# A minibinder against a DUF6273 domain-containing protein

The starting design was a 91-residue minibinder that lay against its target, a DUF6273 domain-containing protein, by way of its third helix, the following loop and its second strand.

Target sequence: MSKILKSTTLGNVKNGGIFKALGKEFVKLDADEHGCLVLAKDIWTKMPFRDGDDPECPNDLRRSDVMKYLGNCLAEFTEKGTPLDTFIPFKIDLQDTTGQTEYGTVEYRIGLLTLRQYGKYWRLIPKVDTPWWLATPYGTPNCSPYTSNGNYVWYVYTDGSYGSYWYSNSYGVRPALYFPSTLWVSTEDEGKAGFSLANVPLDDLLAEIKSRAEE

Starting binder sequence: MKKRNFLIKLKNPEELKKFYEEFKKLFEEGNKKEIRKLMKKHGSDPPNAPKYMLKLILNQLEFFAEMPEKPKGGEYEFYYSIPEEEIEEEE

The two are predicted to dock like this:
């Protein structure tokens, strides 16, 4: 059976649906009146969250080398002709996991999922072979005196579990974005009678069935 | 600097929610003795920590208790350090 590529608007893609846009593949996570939250299907690069020797606030996304990299990615898209308005600004809450808000909430056109967002959407997110960074700091400098909590960033491991690790380790970058619901995208699974379970691990399917039964 | 390390280990999100609710109740009551007993059931023997540290622990529990379901693994291990000079004397 040949795969059929179909064009549609992103608003018509179901949550959990894989689509192609801008030469990349994404999973659609959610939609609201501002647009559609999406996550890169694949890792774009591996890098430290922040490089350098003993940097100040190394788990602060705003100062990270990851955000420098993502800014360059955005610039490359726009230099190749993608309108800037394709990338809807969205807020990233940098609250740490001890409740501190020292880093605040920031607005970017391309970023990372927070740990809280990962907890909300994890069933929709395909596993990858590389652990990948989240936006969420483990702690800010004042959250726990005499600890290295300010050096740790949360990440997702290859089995979908999450943990935290030192800012200078090299993990994957899996960008989160907001696209307009009117964005023209292509999909491979739209139009088939029923749906395909070929790319859904059995355990994930069973978890999804159980989750729906409990809602 | 001398530090006392301790941990809280919770098996799954349901245990986390139960622990959080009881910890919160005891914290609001100011019942530090019962907080220590509760923590000891789920980890190493904790020190008599000051209120500000118990508040940080409470906030962390709240963060994870308010998350939607945790994917695969489910276990929570929370590690803490406290300088020994900040450990309070028994009442």
């Amino acid at each position: 059976m040949s795969k059929i590529l179909k064009s549609t608007t992103l608003g018509n893609v179901k949550n959990g649906g894989i689509f192609k846009a801008l030469g990349k593949e994404f999973v659609k996570l959610d939609a609201d009146e501002h647009g559609c939250l999406v996550l890169a299907k694949d890792i774009w690069t591996k890098m430290p969250f922040r490089d350098g020797d003993d940097p100040e606030c190394p788990n602060d996304l705003r100062r990270s080398d990851v955000m420098k990299y993502l800014g360059n990615c955005l610039a490359e898209f726009t230099e190749k002709g993608t309108p800037l308005d394709t990338f809807i600004p969205f807020k990233i809450d940098l609250q740490d996991t001890t409740g501190q808000t020292e880093y605040g909430t920031v607005e970017y056109r391309i970023g990372l999922l927070t740990l809280r967002q990962y907890g909300k959407y994890w069933r929709l997110i395909p596993k990858v072979d590389t652990p990948w960074w989240l936006a969420t700091p483990y702690g800010t400098p004042n959250c726990s005196p005499y600890t290295s909590n300010g050096n740790y960033v949360w990440y997702v491991y290859t089995d979908g579990s999450y943990g935290s690790y030192w800012y200078s380790n090299s993990y994957g970058v899996r960008p989160a974005l907001y696209f307009p619901s009117t964005l023209w995208v292509s999909t491979e699974d739209e139009g088939k009678a029923g749906f395909s379970l070929a790319n859904v691990p059995l355990d994930d399917l069973l978890a999804e069935i159980k989750s729906r039964a409990e809602e | 600097m001398k530090k006392r390390n301790f941990l809280i280990k919770l098996k799954n999100p349901e245990e986390l929610k139960k622990f959080y609710e009881e910890f919160k109740k005891l914290f609001e009551e100011g019942n530090k003795k019962e907080i220590r007993k509760l923590m000891k059931k789920h980890g190493s023997d904790p020190p008599n920590a000051p209120k500000y540290m118990l508040k940080l622990i409470l906030n962390q529990l709240e963060f994870f208790a308010e998350m939607p379901e945790k994917p695969k693994g489910g276990e929570y291990e929370f590690y803490y350090s406290i300088p020994e000079e900040e450990i309070e004397e028994e009442e």

Along helix 3, binder L56 rested on target C143, and binder Q60 on target T97 and T98. Binder F63 covered target T97, L115 and R116, while its neighbor F64 sat among target T97, L115, W154 and Y162. The binder loop from M67 to K72 crossed an aromatic patch that included target Y118, W122 and Y162. Farther along the binder, P83 and E86 met target Y146.

All structures and binding effects here are model predictions, and experiments might show otherwise. Each variant was made from the best design so far, the incumbent, and compared with it. Changes always refer to binder residues.

## Strand 2 and helix 3

P83I left predicted affinity about the same. The proline in strand 2 had leaned on target Y146, whereas isoleucine only grazed target P145 and Y146. Binder N59 and Q60 gained hydrogen bonds to the target, at the T98 backbone and at T97 respectively, which may have offset the looser fit. The change was not kept.

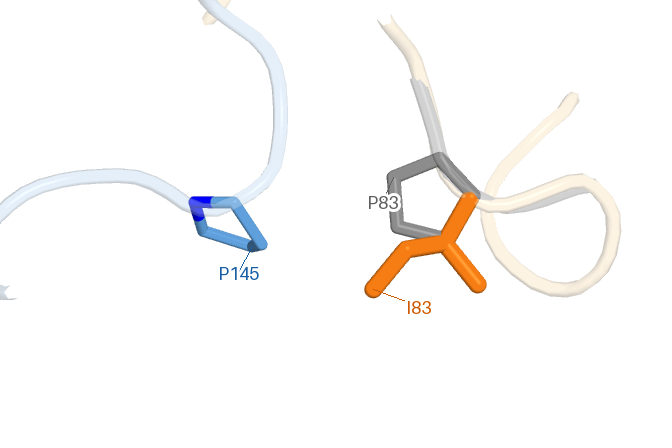
P83I beside target P145, with the old binder laid onto the new pose, the old side chain in gray, the new one in orange and the target in blue. Only one of the repeated predictions is pictured each time, with dashes for its possible hydrogen bonds; the discussion ignores those that don't recur across predictions.

M1I+F64T was strongly disfavored by the calculation, and the binder could no longer be placed reliably. Binder M1 had made no lasting target contact, while F64 had touched target T97, L115, W154 and Y162. Putting a small, polar threonine into that largely hydrophobic site is the likelier cause, although the two changes were not separated.

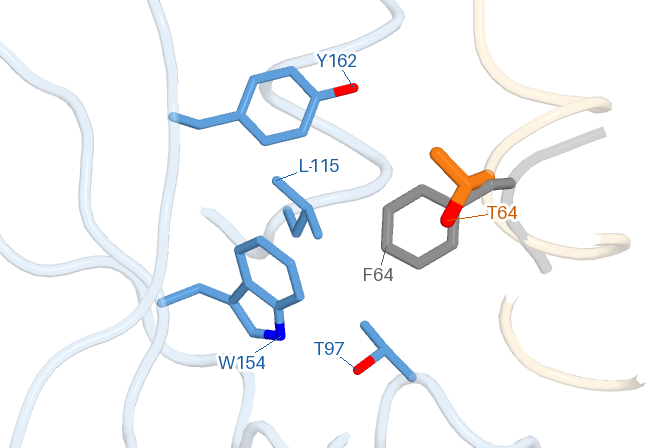
F64T with target T97, L115, W154 and Y162.

With Q60L+P68E, predicted affinity decreased sharply. Binder Q60 had lain against target T97 and T98, and binder P68 against target G119. Leucine lacks glutamine's hydrogen-bonding amide, and glutamate brings charge and flexibility where proline restrained the loop. Either could have mattered, but no dependable structure emerged to distinguish them.

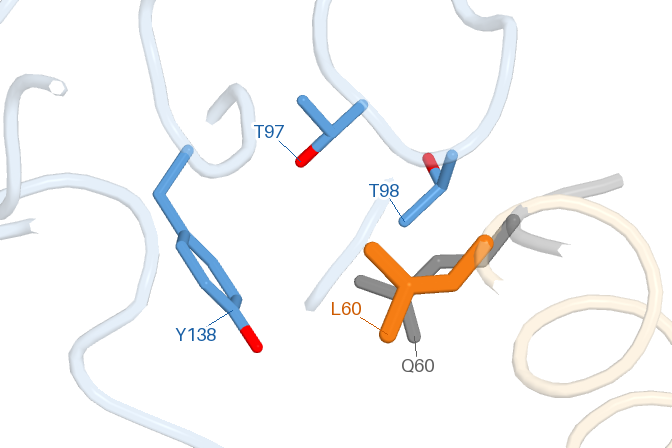
Q60L with target T97, T98 and Y138.

Y79W made no appreciable difference to predicted binding. Tyrosine and tryptophan both just brushed target Y138, so the larger ring apparently found little extra surface to cover. A hydrogen bond appeared between binder Q60 and target T97, but the starting design remained the incumbent.

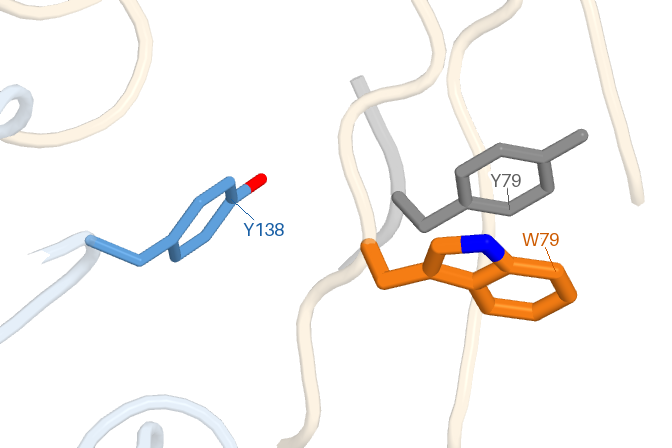
Y79W beside target Y138.

F63M+Y76I was predicted to weaken binding. Binder F63 had spanned target T97, L115 and R116, while binder Y76 had only skimmed target Y162. A flexible methionine may be a poor substitute for a flat ring, but the variant's placement was uncertain and Y76I may share the responsibility.

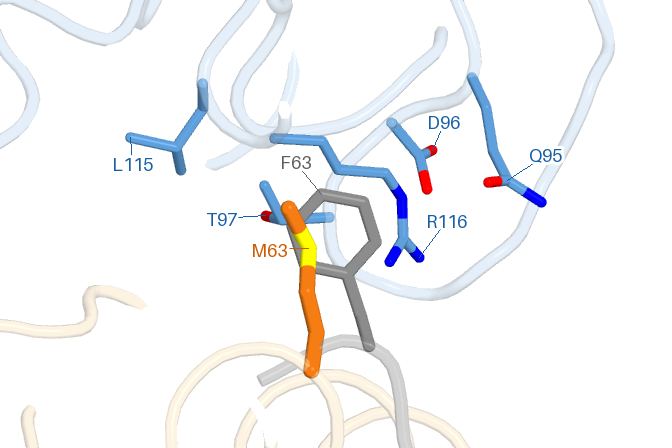
F63M with target Q95, D96, T97, L115 and R116.

## The loop after helix 3 and its flanks

Y52K+K70M increased predicted affinity greatly and became the incumbent. Binder Y52 had hardly reached target P145, whereas the new lysine lay against target Y146. In the loop, K70 had touched only target Y162, and methionine reached target Y118, G119 and W122 as well. Binder Q60 also gained a hydrogen bond to target Y138. Lysine can lie favorably along an aromatic ring, and uncharged methionine suits an aromatic patch, so either change could have contributed.

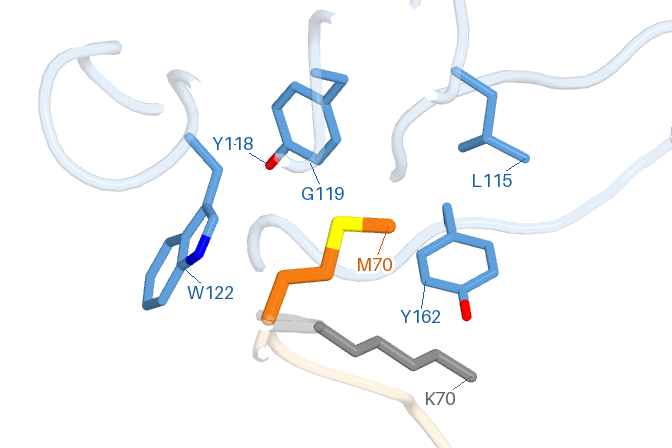
K70M with target L115, Y118, G119, W122 and Y162.

The calculation was essentially indifferent to M70P. Proline gave up methionine's broad contact and kept only a light touch on target W122 and Y162. Meanwhile, binder M67 and P71 settled against target Y162, and binder E69 formed a salt bridge with target R123. Either the loop compensated or methionine's contacts mattered less than their extent suggested. M70 stayed in the incumbent.

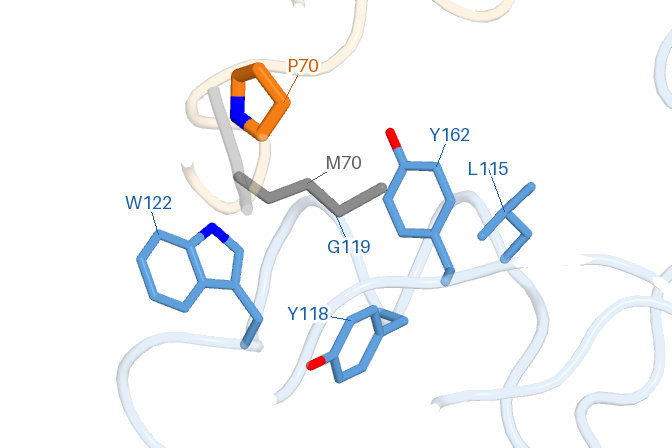
M70P with target L115, Y118, G119, W122 and Y162.

The F63L+Y80N variant was expected to be a much weaker binder. Leucine still met target T97 and R116 but missed target L115. On strand 2, asparagine lost tyrosine's faint contact with target T147, and neighboring binder Y79 lost its backbone hydrogen bond to the same residue. The cost could have arisen at the helix, the strand or both.

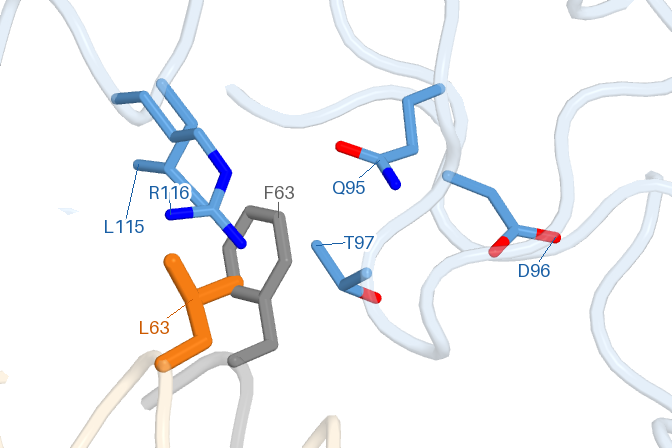
F63L with target Q95, D96, T97, L115 and R116.

E69A was favored by the calculation and carried forward. With glutamate, this position had made a backbone hydrogen bond to target W122. Alanine instead nestled among target Y118, W122 and Y162. The loop's other contacts shifted too: binder M70 left target Y118, G119 and W122 and formed a backbone-to-backbone hydrogen bond with target Y162, while binder M67 gained contact with target G119 and Y162. A small nonpolar side chain probably fitted where a long charged one could not, allowing the loop to seat differently.

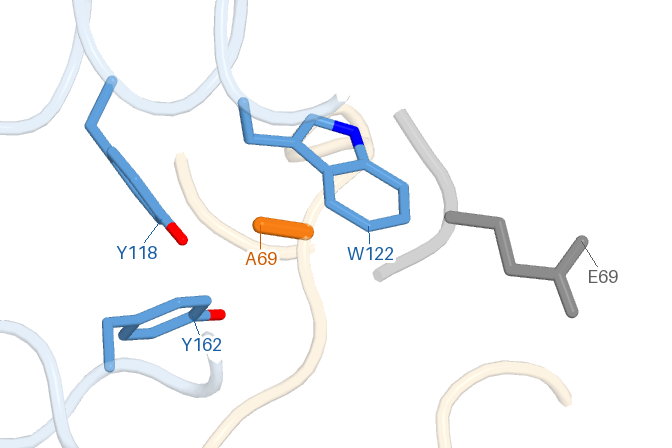
E69A with target Y118, W122 and Y162, the old binder laid onto the new pose.

## The face of helix 3 and the adjoining loop

L56H was predicted to weaken binding substantially. Leucine had been in contact with target T98, C143, Y146 and T147, and histidine retained only T98 and Y146 of these. Binder A69 also lost target Y118. This single change suggests that a flat, polar ring fits the site less well than leucine's branched hydrocarbon.

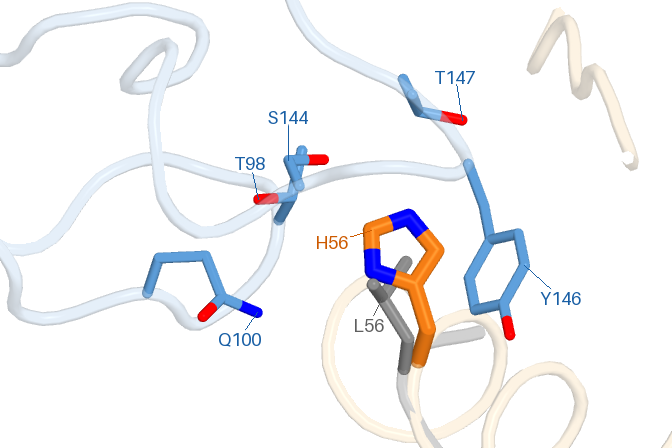
L56H with target T98, Q100, S144, Y146 and T147, the old binder overlaid on the new pose.

Predicted affinity decreased with L56I+A69K. Isoleucine held on to target T98 and C143 but not target Y146 or T147. Lysine exchanged alanine's aromatic contacts for a backbone hydrogen bond to target W122, and binder M70 lost its backbone pairing with target Y162. The loop thus resembled its earlier state with glutamate, consistent with long side chains of either charge fitting poorly, though the cost cannot be divided between the changes.

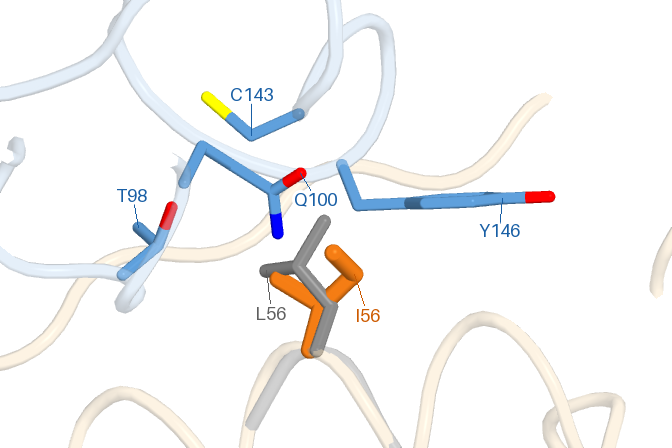
L56I with target T98, Q100, C143 and Y146, the old binder overlaid on the new pose.

The calculation heavily disfavored K3R+F64E. Arginine turned a glancing contact with target P145 into a hydrogen bond to its backbone. Glutamate touched and hydrogen-bonded to target Y162, but abandoned phenylalanine's contacts with target T97, L115 and W154. A charge in that hydrophobic site is the more plausible cause, and the new hydrogen bonds did not rescue the variant.

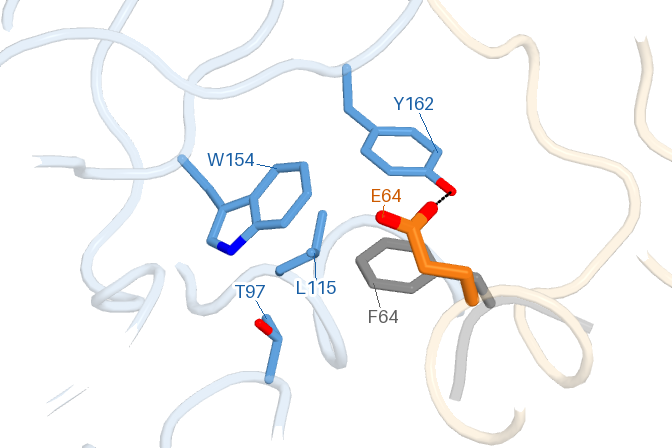
F64E with target T97, L115, W154 and Y162.

P71T gave what was expected to be a weaker binder. Threonine touched target Y162 just as proline had, so the explanation probably lies nearby. Binder A69 lost target Y118, W122 and Y162, even as binder P68 gained contacts and binder E66 formed a salt bridge with target R116. Proline's rigid backbone may have helped hold the alanine against the aromatic patch.

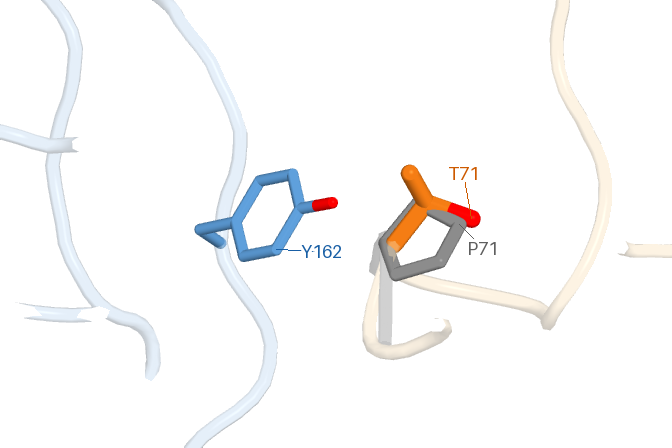
P71T beside target Y162.

F64I decreased predicted affinity. Isoleucine reached only target W154, losing target T97, L115 and Y162. Here position 64 was changed alone and stayed nonpolar, which suggests that hydrophobicity was insufficient and that the site called for the reach and flat shape of the ring. That reading also fits the threonine and glutamate variants.

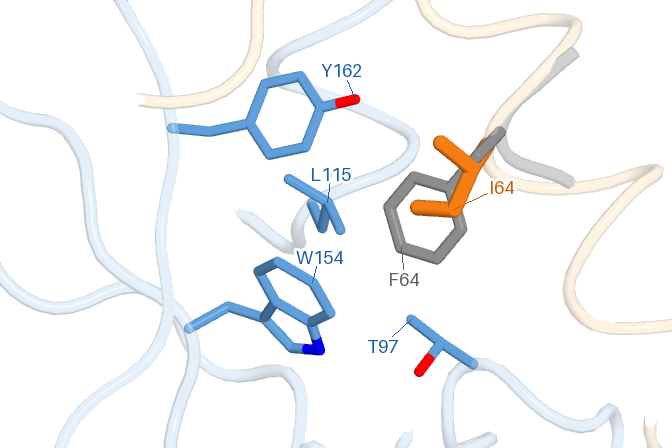
F64I with target T97, L115, W154 and Y162.

K3A+L56A was disfavored by the calculation. Binder position 3 lost its marginal contact with target P145. At position 56, alanine scarcely reached target T98 and C143 and missed target Y146 and T147, and the backbone hydrogen bond from binder Y79 to target T147 disappeared. An underfilled leucine site is the likely explanation, although K3A was not tested alone.

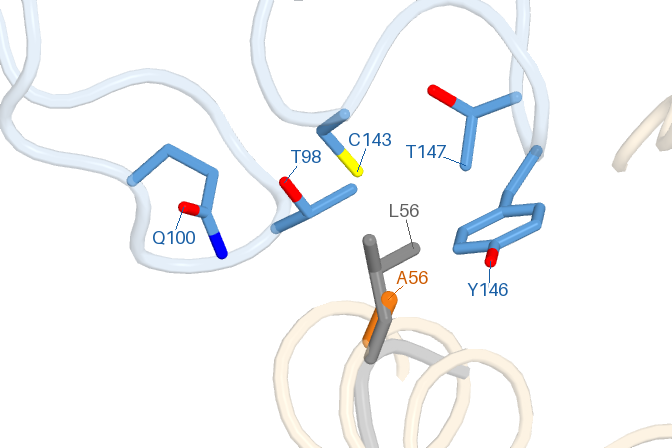
L56A with target T98, Q100, C143, Y146 and T147.

## The loop and strand 2

M70F+Y79P was predicted to strengthen binding and became the incumbent. Phenylalanine preserved the backbone pairing with target Y162 and added contacts with target W122, G160 and S161. Proline kept the backbone hydrogen bond to target T147 that tyrosine had made. The surface covered by the new ring offers the more visible explanation, but proline may have helped by stiffening the chain, and neither change was isolated.

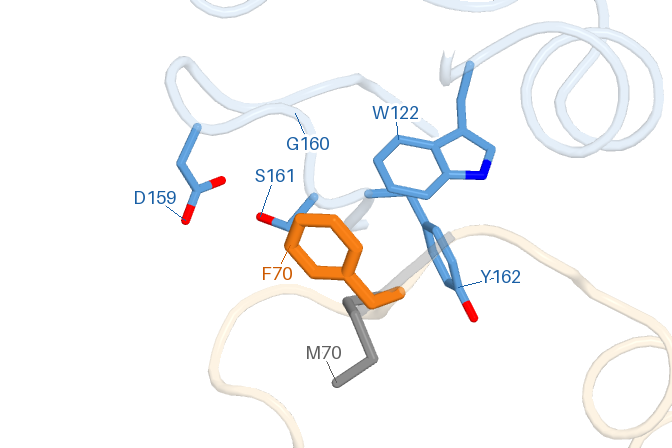
M70F with target W122, D159, G160, S161 and Y162.

## The whole interface

The best design overall carried Y52K+E69A+K70F+Y79P relative to the start. It was expected to be a far stronger binder than the starting design, and its interface was predicted with confidence.

Final binder sequence: MKKRNFLIKLKNPEELKKFYEEFKKLFEEGNKKEIRKLMKKHGSDPPNAPKKMLKLILNQLEFFAEMPAFPKGGEYEFPYSIPEEEIEEEE

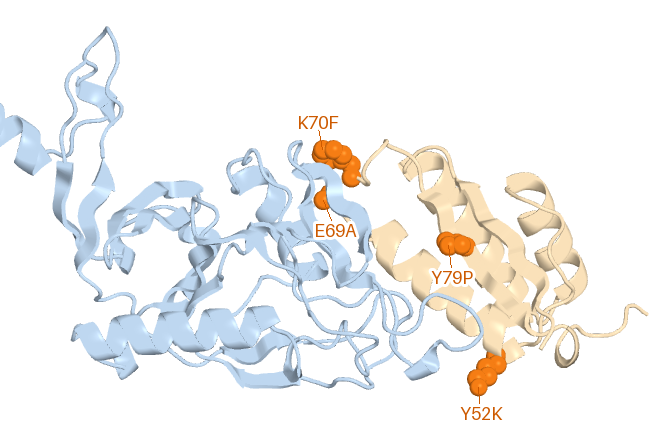
The final complex, with the target in pale blue, the binder in pale orange and the side chains that differ from the start as orange spheres.

On helix 3, the predictions favored hydrophobic side chains of particular shapes. The clearest cases were leucine at binder position 56, against target T98, C143 and Y146, and phenylalanine at 64, against target L115, W154 and Y162. Support for keeping binder F63 and the hydrogen-bonding Q60 came only from paired changes, as did support for binder K52 beside target Y146.

In the binder loop, they favored a small alanine at 69 among target Y118, W122 and Y162, a proline at 71, and backbone pairing with target Y162. Binder position 70 accepted several nonpolar residues, with phenylalanine in the best design. Strand 2 made backbone hydrogen bonds to target Y146 and T147 and tolerated different side chains at binder positions 79 and 83.

The predictions argued against polar or smaller residues at binder position 64, against shrinking or reshaping the leucine at 56, and against long charged side chains at 69. Across these variants, an extra hydrogen bond or salt bridge was no dependable substitute for a close fit to the target's nonpolar and aromatic surfaces.